The starting design was a nanobody that sat against a mostly helical face of a PE family protein from Umezawaea, using all three CDRs and a little of its framework. Nothing was measured in the lab: the structures and every effect on binding are a model's predictions.

Target sequence: MSIDNADPVAVLRTAVQVASAPLFRLNDQPSRRPSPVVGEAVNRALGAFVATARPVQAQLAALISADPLGPVATAVNHVRLAFGHFGTDEDRLDAACAELDAARKALDGQEAEDLPNLHPPIRG

Starting nanobody: QVQLQESGGGLVQAGGSLRLSCAASGSISGSPYYGWYRQAPGKQREFVAISLVGSPYYAGSVKGRFTISRDNAKNTVYLQMNSLEPEDTAVYYCNVYEGGRFYWGQGTQVTVSA

In silico complex, binder last:
């Protein structure tokens, strides 16, 4: 009955998922939505990422330092790109969705997407 | 609730240096996120520097000239700005995540004269 064995990569994967899921739902809405609602959702989603990652931040930093081209470093770099976008709230939503999806794929794809010539899906 | 107070802005000649400070009213020592952003007149706010999970990341236009850091004992985030250029003229804002929310400073004006 202990959670002291939490895998920092699993926590990172969860952090990406808790951030991305609500943004994907918002991004798929067909009607216009007010700019403050979109901006608040992006801020809340990125905040959920940092809150979830907080218990393992030292372990993540060590993993990134030890393997700067690995899936952890790649995923965190995509999250940094999501945080670094500024523009309209719609631009921020689009960027956050794209970068968080790429972060999730970097973590999940190590098992299945380790193949060469993989391309991001084109959104139709 | 966290209040952020920025300082260190001002007028400086090109090539000069400034250090911006962002003092937090509560503990930020465990936060995995803090950053600096800027907004020049008539432009969109843009990212300058972010520290995420212990790793800093910089906008390309400031990389090598600016350094983000945090002093946990003082609950203060810093932006060291060296080799300033007129294009760095902007209001600079700090940004911290704590307590389930993002907080923003009021901004501090940096003006770089030729």

Numbering is sequential along each chain and follows no antibody scheme. In CDR1, the backbone of G30 hydrogen-bonded to target R54, P32 lay against target V50, R54 and Q57, and Y33 touched target F83. In CDR2, L52 nestled among target F49, V79, R80 and F83, V53 met target Q57 and V76, and S55 and Y57 engaged target R80. In CDR3, Y97 rested on target G47 and V50, while F102 covered target N43, L46 and F83. Framework residues Y37 and W104 contacted F86 in a target loop.

Trial 1 was S55I, and the variant looked like a better binder than the starting design in the prediction. In CDR2, serine had hydrogen-bonded to target R80, whereas isoleucine lay against target A61 and I64, a nonpolar patch well suited to a branched hydrocarbon. Binder Y33 also gained contact with target L46 and a hydrogen bond to the backbone of target F83, and the backbone of binder V53 bonded to target Q57, so the benefit may have been partly indirect. The S55I design became the incumbent.

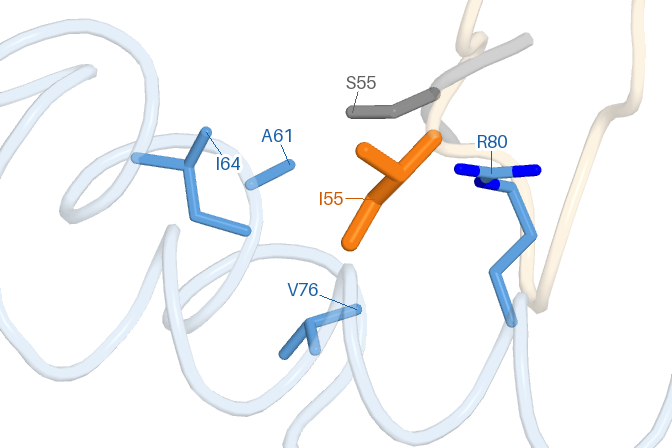
S55I is shown with the old side chain in gray, the new one in orange, and target A61, I64, V76 and R80 in blue. Here and below, any dashes link polar atoms that lie close in one sampled model; some don't hold up in repeat predictions, and the text doesn't count them.

In trial 2, F102Y left the predicted hold on the target looser than the incumbent's. Either ring at this CDR3 position rested on target N43 and L46, so the hydroxyl added no contact. Meanwhile, binder V53 lost its backbone bond to target Q57, and binder Y97 stopped leaning on target N43. Those losses may explain the result, and F102 stayed.

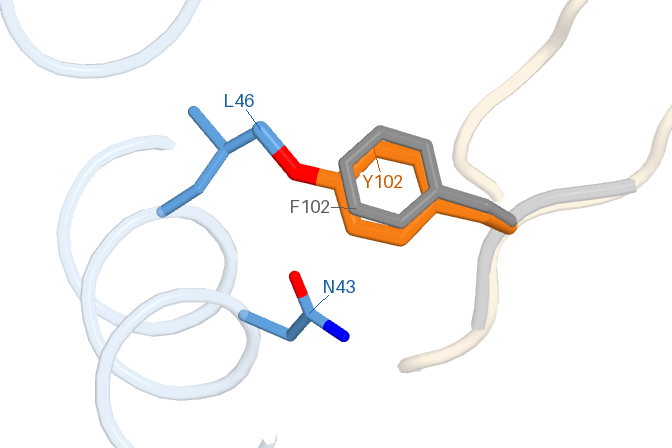
F102Y is shown beside target N43 and L46, with the old binder laid onto the new pose.

Trial 3 applied G100F, and contact with the target was predicted to strengthen. The CDR3 glycine had only grazed target N43, but the phenyl ring reached target R44 and G47. A glycine in a helix, such as target G47, leaves an exposed stretch of backbone that a ring can cover, which plausibly outweighed the lost contact between binder Y37 and target G84. The incumbent now carried S55I+G100F.

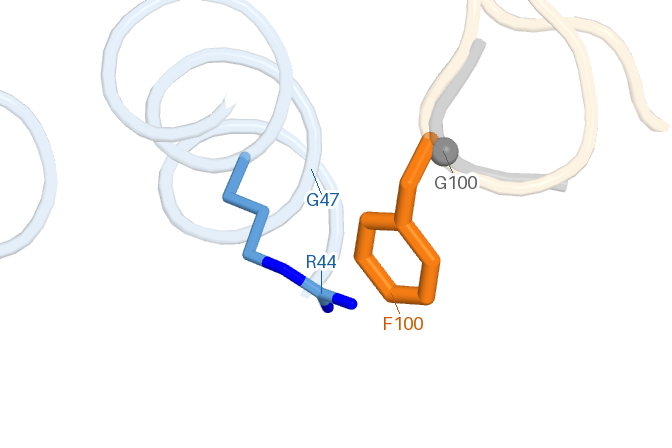
G100F is shown with target R44 and G47.

Trial 4 tried F102Y on this new background, and the expected affinity decreased sharply. The tyrosine kept the contacts with target N43 and L46 and even added a hydrogen bond to the backbone of target F83, so the contacts did not explain the drop. One possibility, consistent with both attempts, is that stripping water from a hydroxyl here cost more than the site could repay.

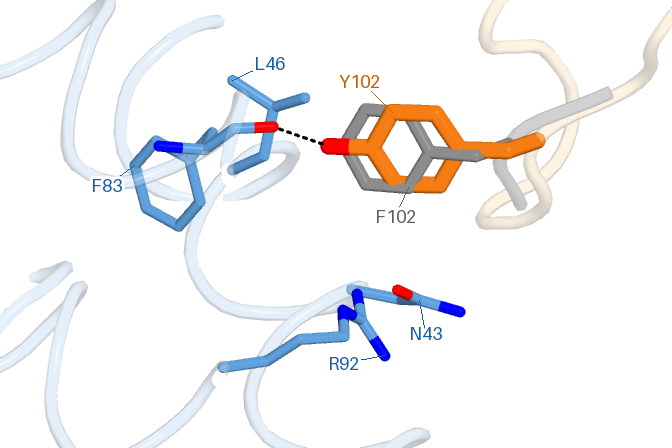
F102Y is shown among target N43, L46, F83 and R92.

In trial 5, the Y33Q variant showed greatly reduced binding in the model. The CDR1 tyrosine had lain against target L46 and F83 and hydrogen-bonded to the latter's backbone. Glutamine retained only the contact with target L46. Although its amide can form hydrogen bonds, it probably lacked the reach and broad surface to do both of tyrosine's jobs.

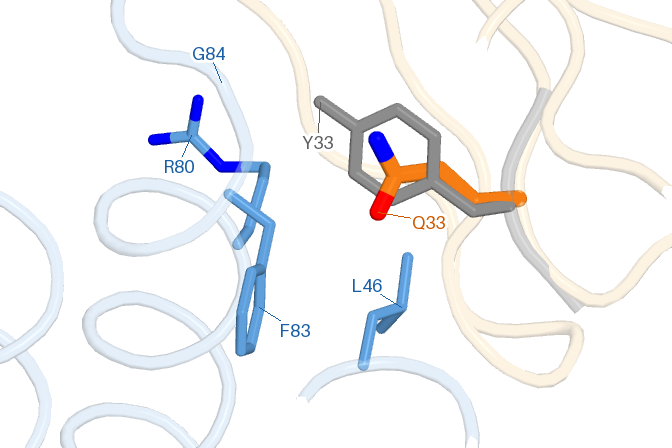
Y33Q is shown with target L46, R80, F83 and G84.

In trial 6, P32V reduced predicted binding. Both proline and valine at this CDR1 position touched target V50. The variant also gained a contact between binder L52 and target F49, plus a hydrogen bond from binder Y57 to the backbone of target A73. None of that accounted for a loss, though proline's rigidity may have helped hold the loop in shape.

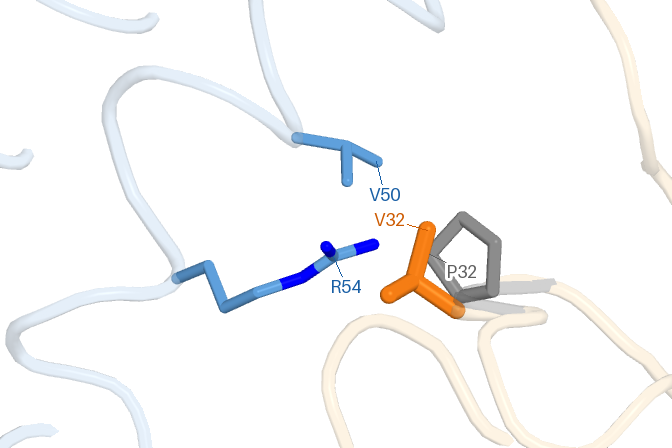
P32V is shown next to target V50 and R54.

Trial 7 was G54D, which as modelled looked like a far worse binder than the incumbent. The CDR2 glycine had made only glancing contact with target Q57. Aspartate formed a hydrogen bond to that residue, but binder Y33 lost its bond to the backbone of target F83. Partly burying a charge may have been costly, or the loop may have needed a backbone shape that glycine adopts more easily.

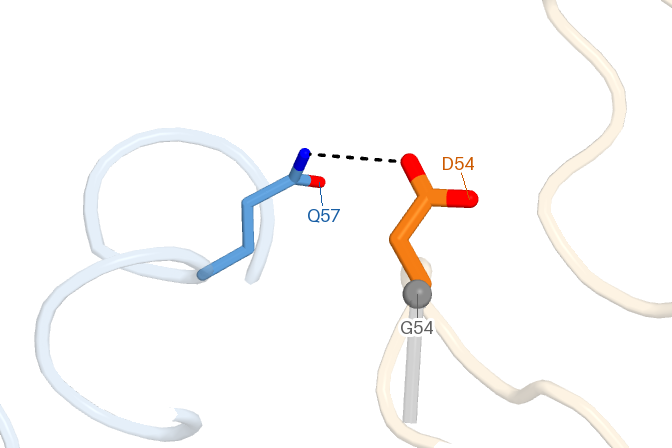
G54D is shown with target Q57.

In trial 8, Y97M left the computed grip on the target much looser. In the incumbent, this CDR3 tyrosine lay across target N43, L46 and G47 and hydrogen-bonded to the target backbone at N43 and G47. Methionine still touched target L46 and G47 but made neither bond. The bonds from binder Y33 to target F83 and from binder V53 to target Q57 also disappeared, suggesting that Y97 helped seat the other loops.

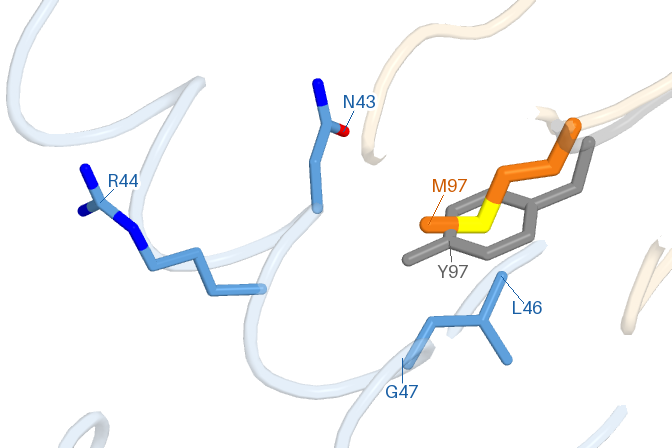
Y97M is shown against target N43, R44, L46 and G47.

When Y33T was applied in trial 9, binding was predicted to weaken greatly. Threonine merely brushed target V50 and gave up tyrosine's interactions with target L46 and F83, presumably because it was too short. Binder L52 and V53 picked up contacts around target F49, but V53 lost its bond to target Q57, and binder R45 came away from target F86.

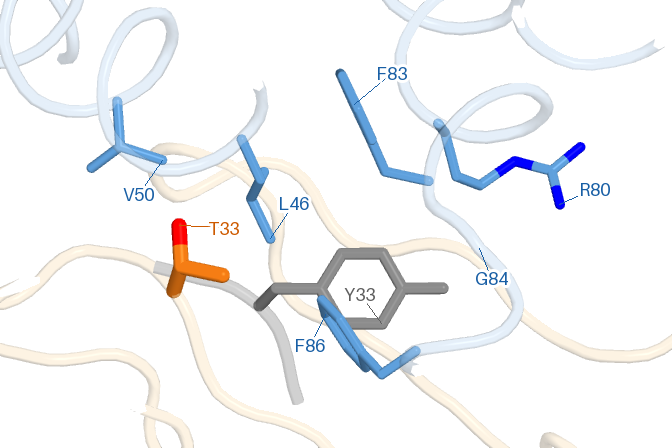
Y33T is shown with target L46, V50, R80, F83, G84 and F86.

With F100L in trial 10, the expected affinity stayed about where it was. Leucine only skimmed target N43, R44 and G47, whereas phenylalanine had sat against the latter two. This qualified the reading of trial 3: close ring packing was apparently dispensable, and some of that gain may have come from replacing a flexible glycine with a sizeable nonpolar residue. The incumbent kept F100.

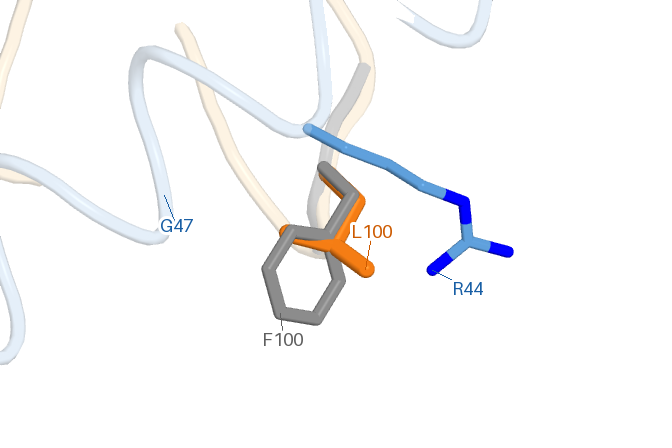
F100L is shown beside target R44 and G47.

In trial 11, the V53L variant showed greatly improved binding in the prediction. In the incumbent, this CDR2 valine had contacted only target Q57. Leucine kept that contact and its backbone hydrogen bond while extending to target V50, A53 and R54, probably filling space along the helix that valine could not reach. Binder Y33 also gained contact with target R80 and traded its bond to the target backbone at F83 for bonds at R80 and G84. Binder G30 lost its bond to target R54. The incumbent became V53L+S55I+G100F.

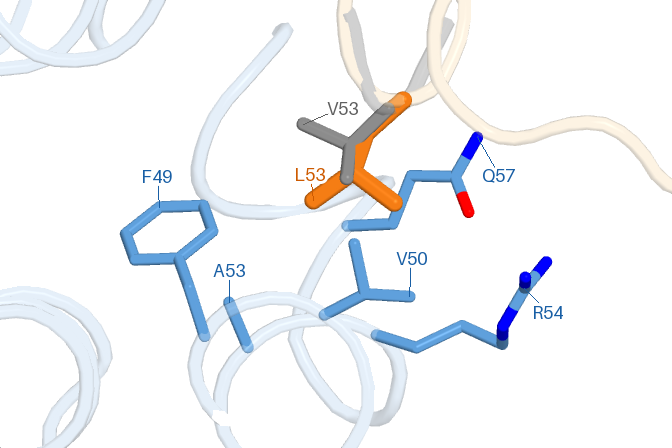
V53L is shown among target F49, V50, A53, R54 and Q57.

In trial 12, L53Y sharply reduced predicted binding. Leucine had fitted against target V50, A53, R54 and Q57, but the tyrosine variant could not be placed reliably on the target, so there were no new contacts to interpret. A large, rigid ring may have overfilled a space that suited leucine, though that is only a guess.

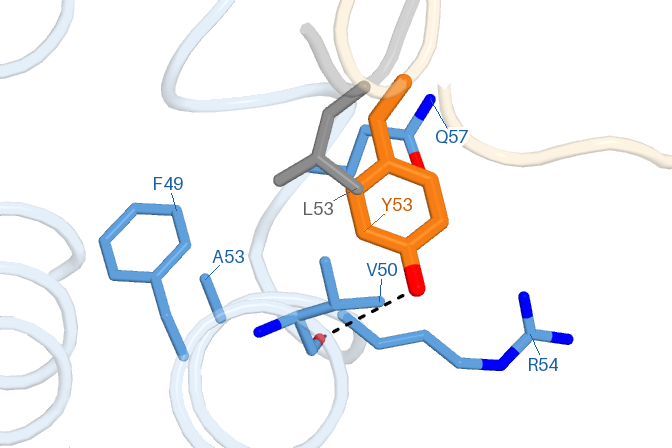
L53Y is shown with target F49, V50, A53, R54 and Q57.

Trial 13 was Y57F, which in the model looked neither better nor worse than the incumbent. The CDR2 ring stayed against target N77 and R80 and added target V76. Elsewhere, binder Y33 let go of target R80, binder F47 moved from target L81 to R80, and binder G30 regained its bond to target R54. The hydroxyl seemed to matter little here, and Y57 was retained.

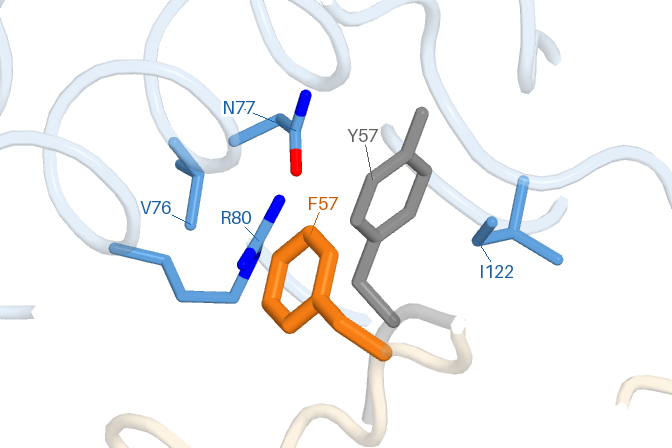
Y57F is shown near target V76, N77, R80 and I122.

In trial 14, Y97W left the predicted hold on the target far looser. Like methionine, tryptophan touched target L46 and G47 but lacked tyrosine's bonds to the target backbone at N43 and G47. Binder Y33 also lost its interactions with target R80, and new contacts such as binder L53 with target F49 did not compensate. An aromatic ring alone was apparently not enough.

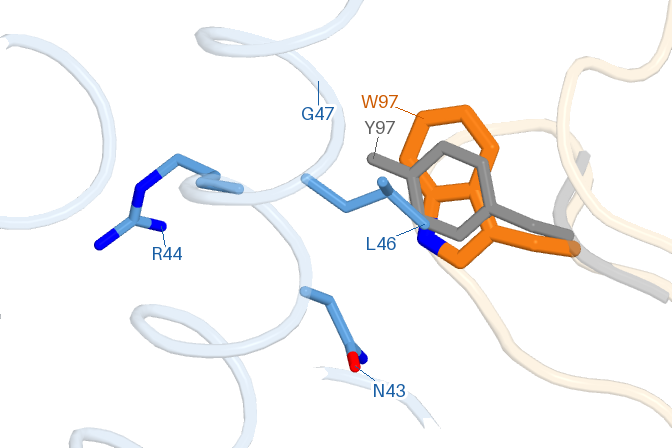
Y97W is shown with target N43, R44, L46 and G47.

Trial 15 introduced Y33K, and the interaction was predicted to weaken. By now the tyrosine lay against target L46, R80 and F83 and bonded to the target backbone at R80 and G84. Lysine's long chain preserved contact with target L46 and F83, but its hydrogen bond went to the F83 backbone instead. Binder I50 also lost a backbone bond to target R80. A flexible, charged chain seemed only a partial substitute for the ring.

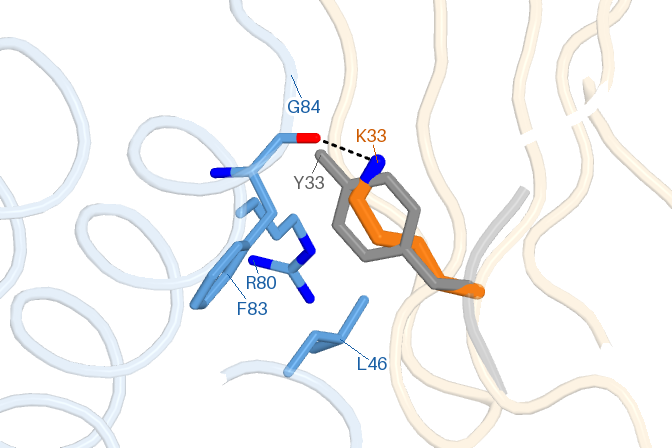
Y33K is shown among target L46, R80, F83 and G84.

With Y97I in trial 16, computed affinity fell steeply. The pose shifted, and isoleucine settled on target L46, V50 and F83 without the bonds to target N43 and G47. Binder Y33 lost its bonds to target R80 and G84 as well. Methionine, tryptophan and isoleucine had all found something to rest on, so the missing hydrogen bonds were the likeliest common cause.

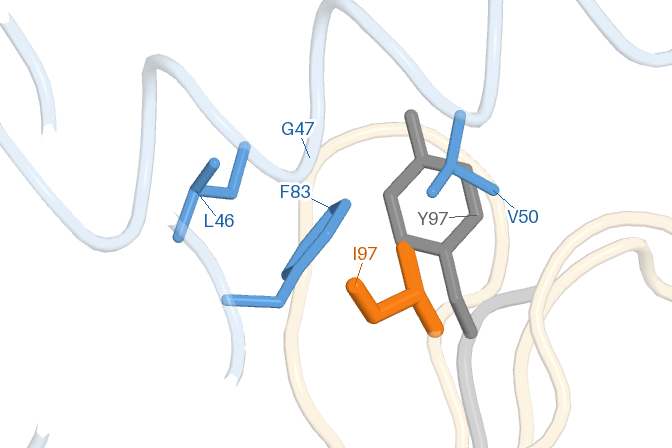
Y97I is shown with target L46, G47, V50 and F83, with the old binder laid onto the new pose.

In trial 17, the Y33A variant showed reduced binding in the model. Alanine scarcely reached target L46 and made none of tyrosine's hydrogen bonds. Binder I50 lost its bond to target R80 and binder F102 its contact with target F83, although binder G30 bonded to target R54 again. The penalty was milder than for glutamine or threonine, but those were tried before V53L, so the comparison was not like for like.

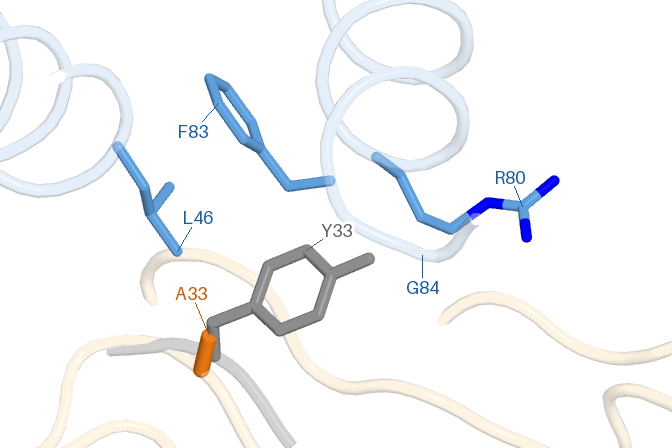
Y33A is shown beside target L46, R80, F83 and G84.

The best design overall was V53L+S55I+G100F. It was predicted to bind far better than the start, and its interface was modelled with confidence.

Final nanobody: QVQLQESGGGLVQAGGSLRLSCAASGSISGSPYYGWYRQAPGKQREFVAISLLGIPYYAGSVKGRFTISRDNAKNTVYLQMNSLEPEDTAVYYCNVYEGFRFYWGQGTQVTVSA

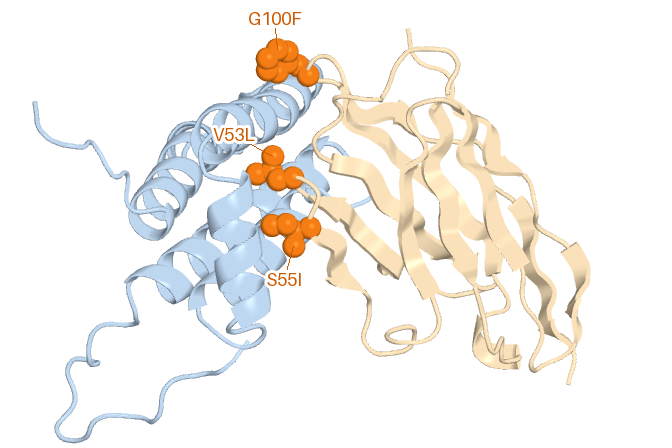
The whole final complex is shown with the target in pale blue, the binder in pale orange, and the side chains that differ from the start as orange spheres.

Against this target, the predictions favored two binder tyrosines, Y33 and Y97, that combined ring packing with hydrogen bonds to the target backbone. Y33 served the region around target R80, F83 and G84, and Y97 the helix at target N43 and G47. Around them, the predictions favored nonpolar side chains of suitable size: leucine at binder position 53 against target V50 to Q57, isoleucine at 55 on target A61 and I64, and phenylalanine or leucine at 100 near target G47. Either tyrosine or phenylalanine served at binder position 57.

They argued against replacing Y33 or Y97, putting tyrosine at binder position 53 or 102, and making the loop changes P32V or G54D. An added hydrogen bond was no guarantee of progress, since G54D and the second F102Y each made one and still lost heavily. Every predicted gain came from giving a small binder residue a larger nonpolar side chain while leaving Y33 and Y97 in place.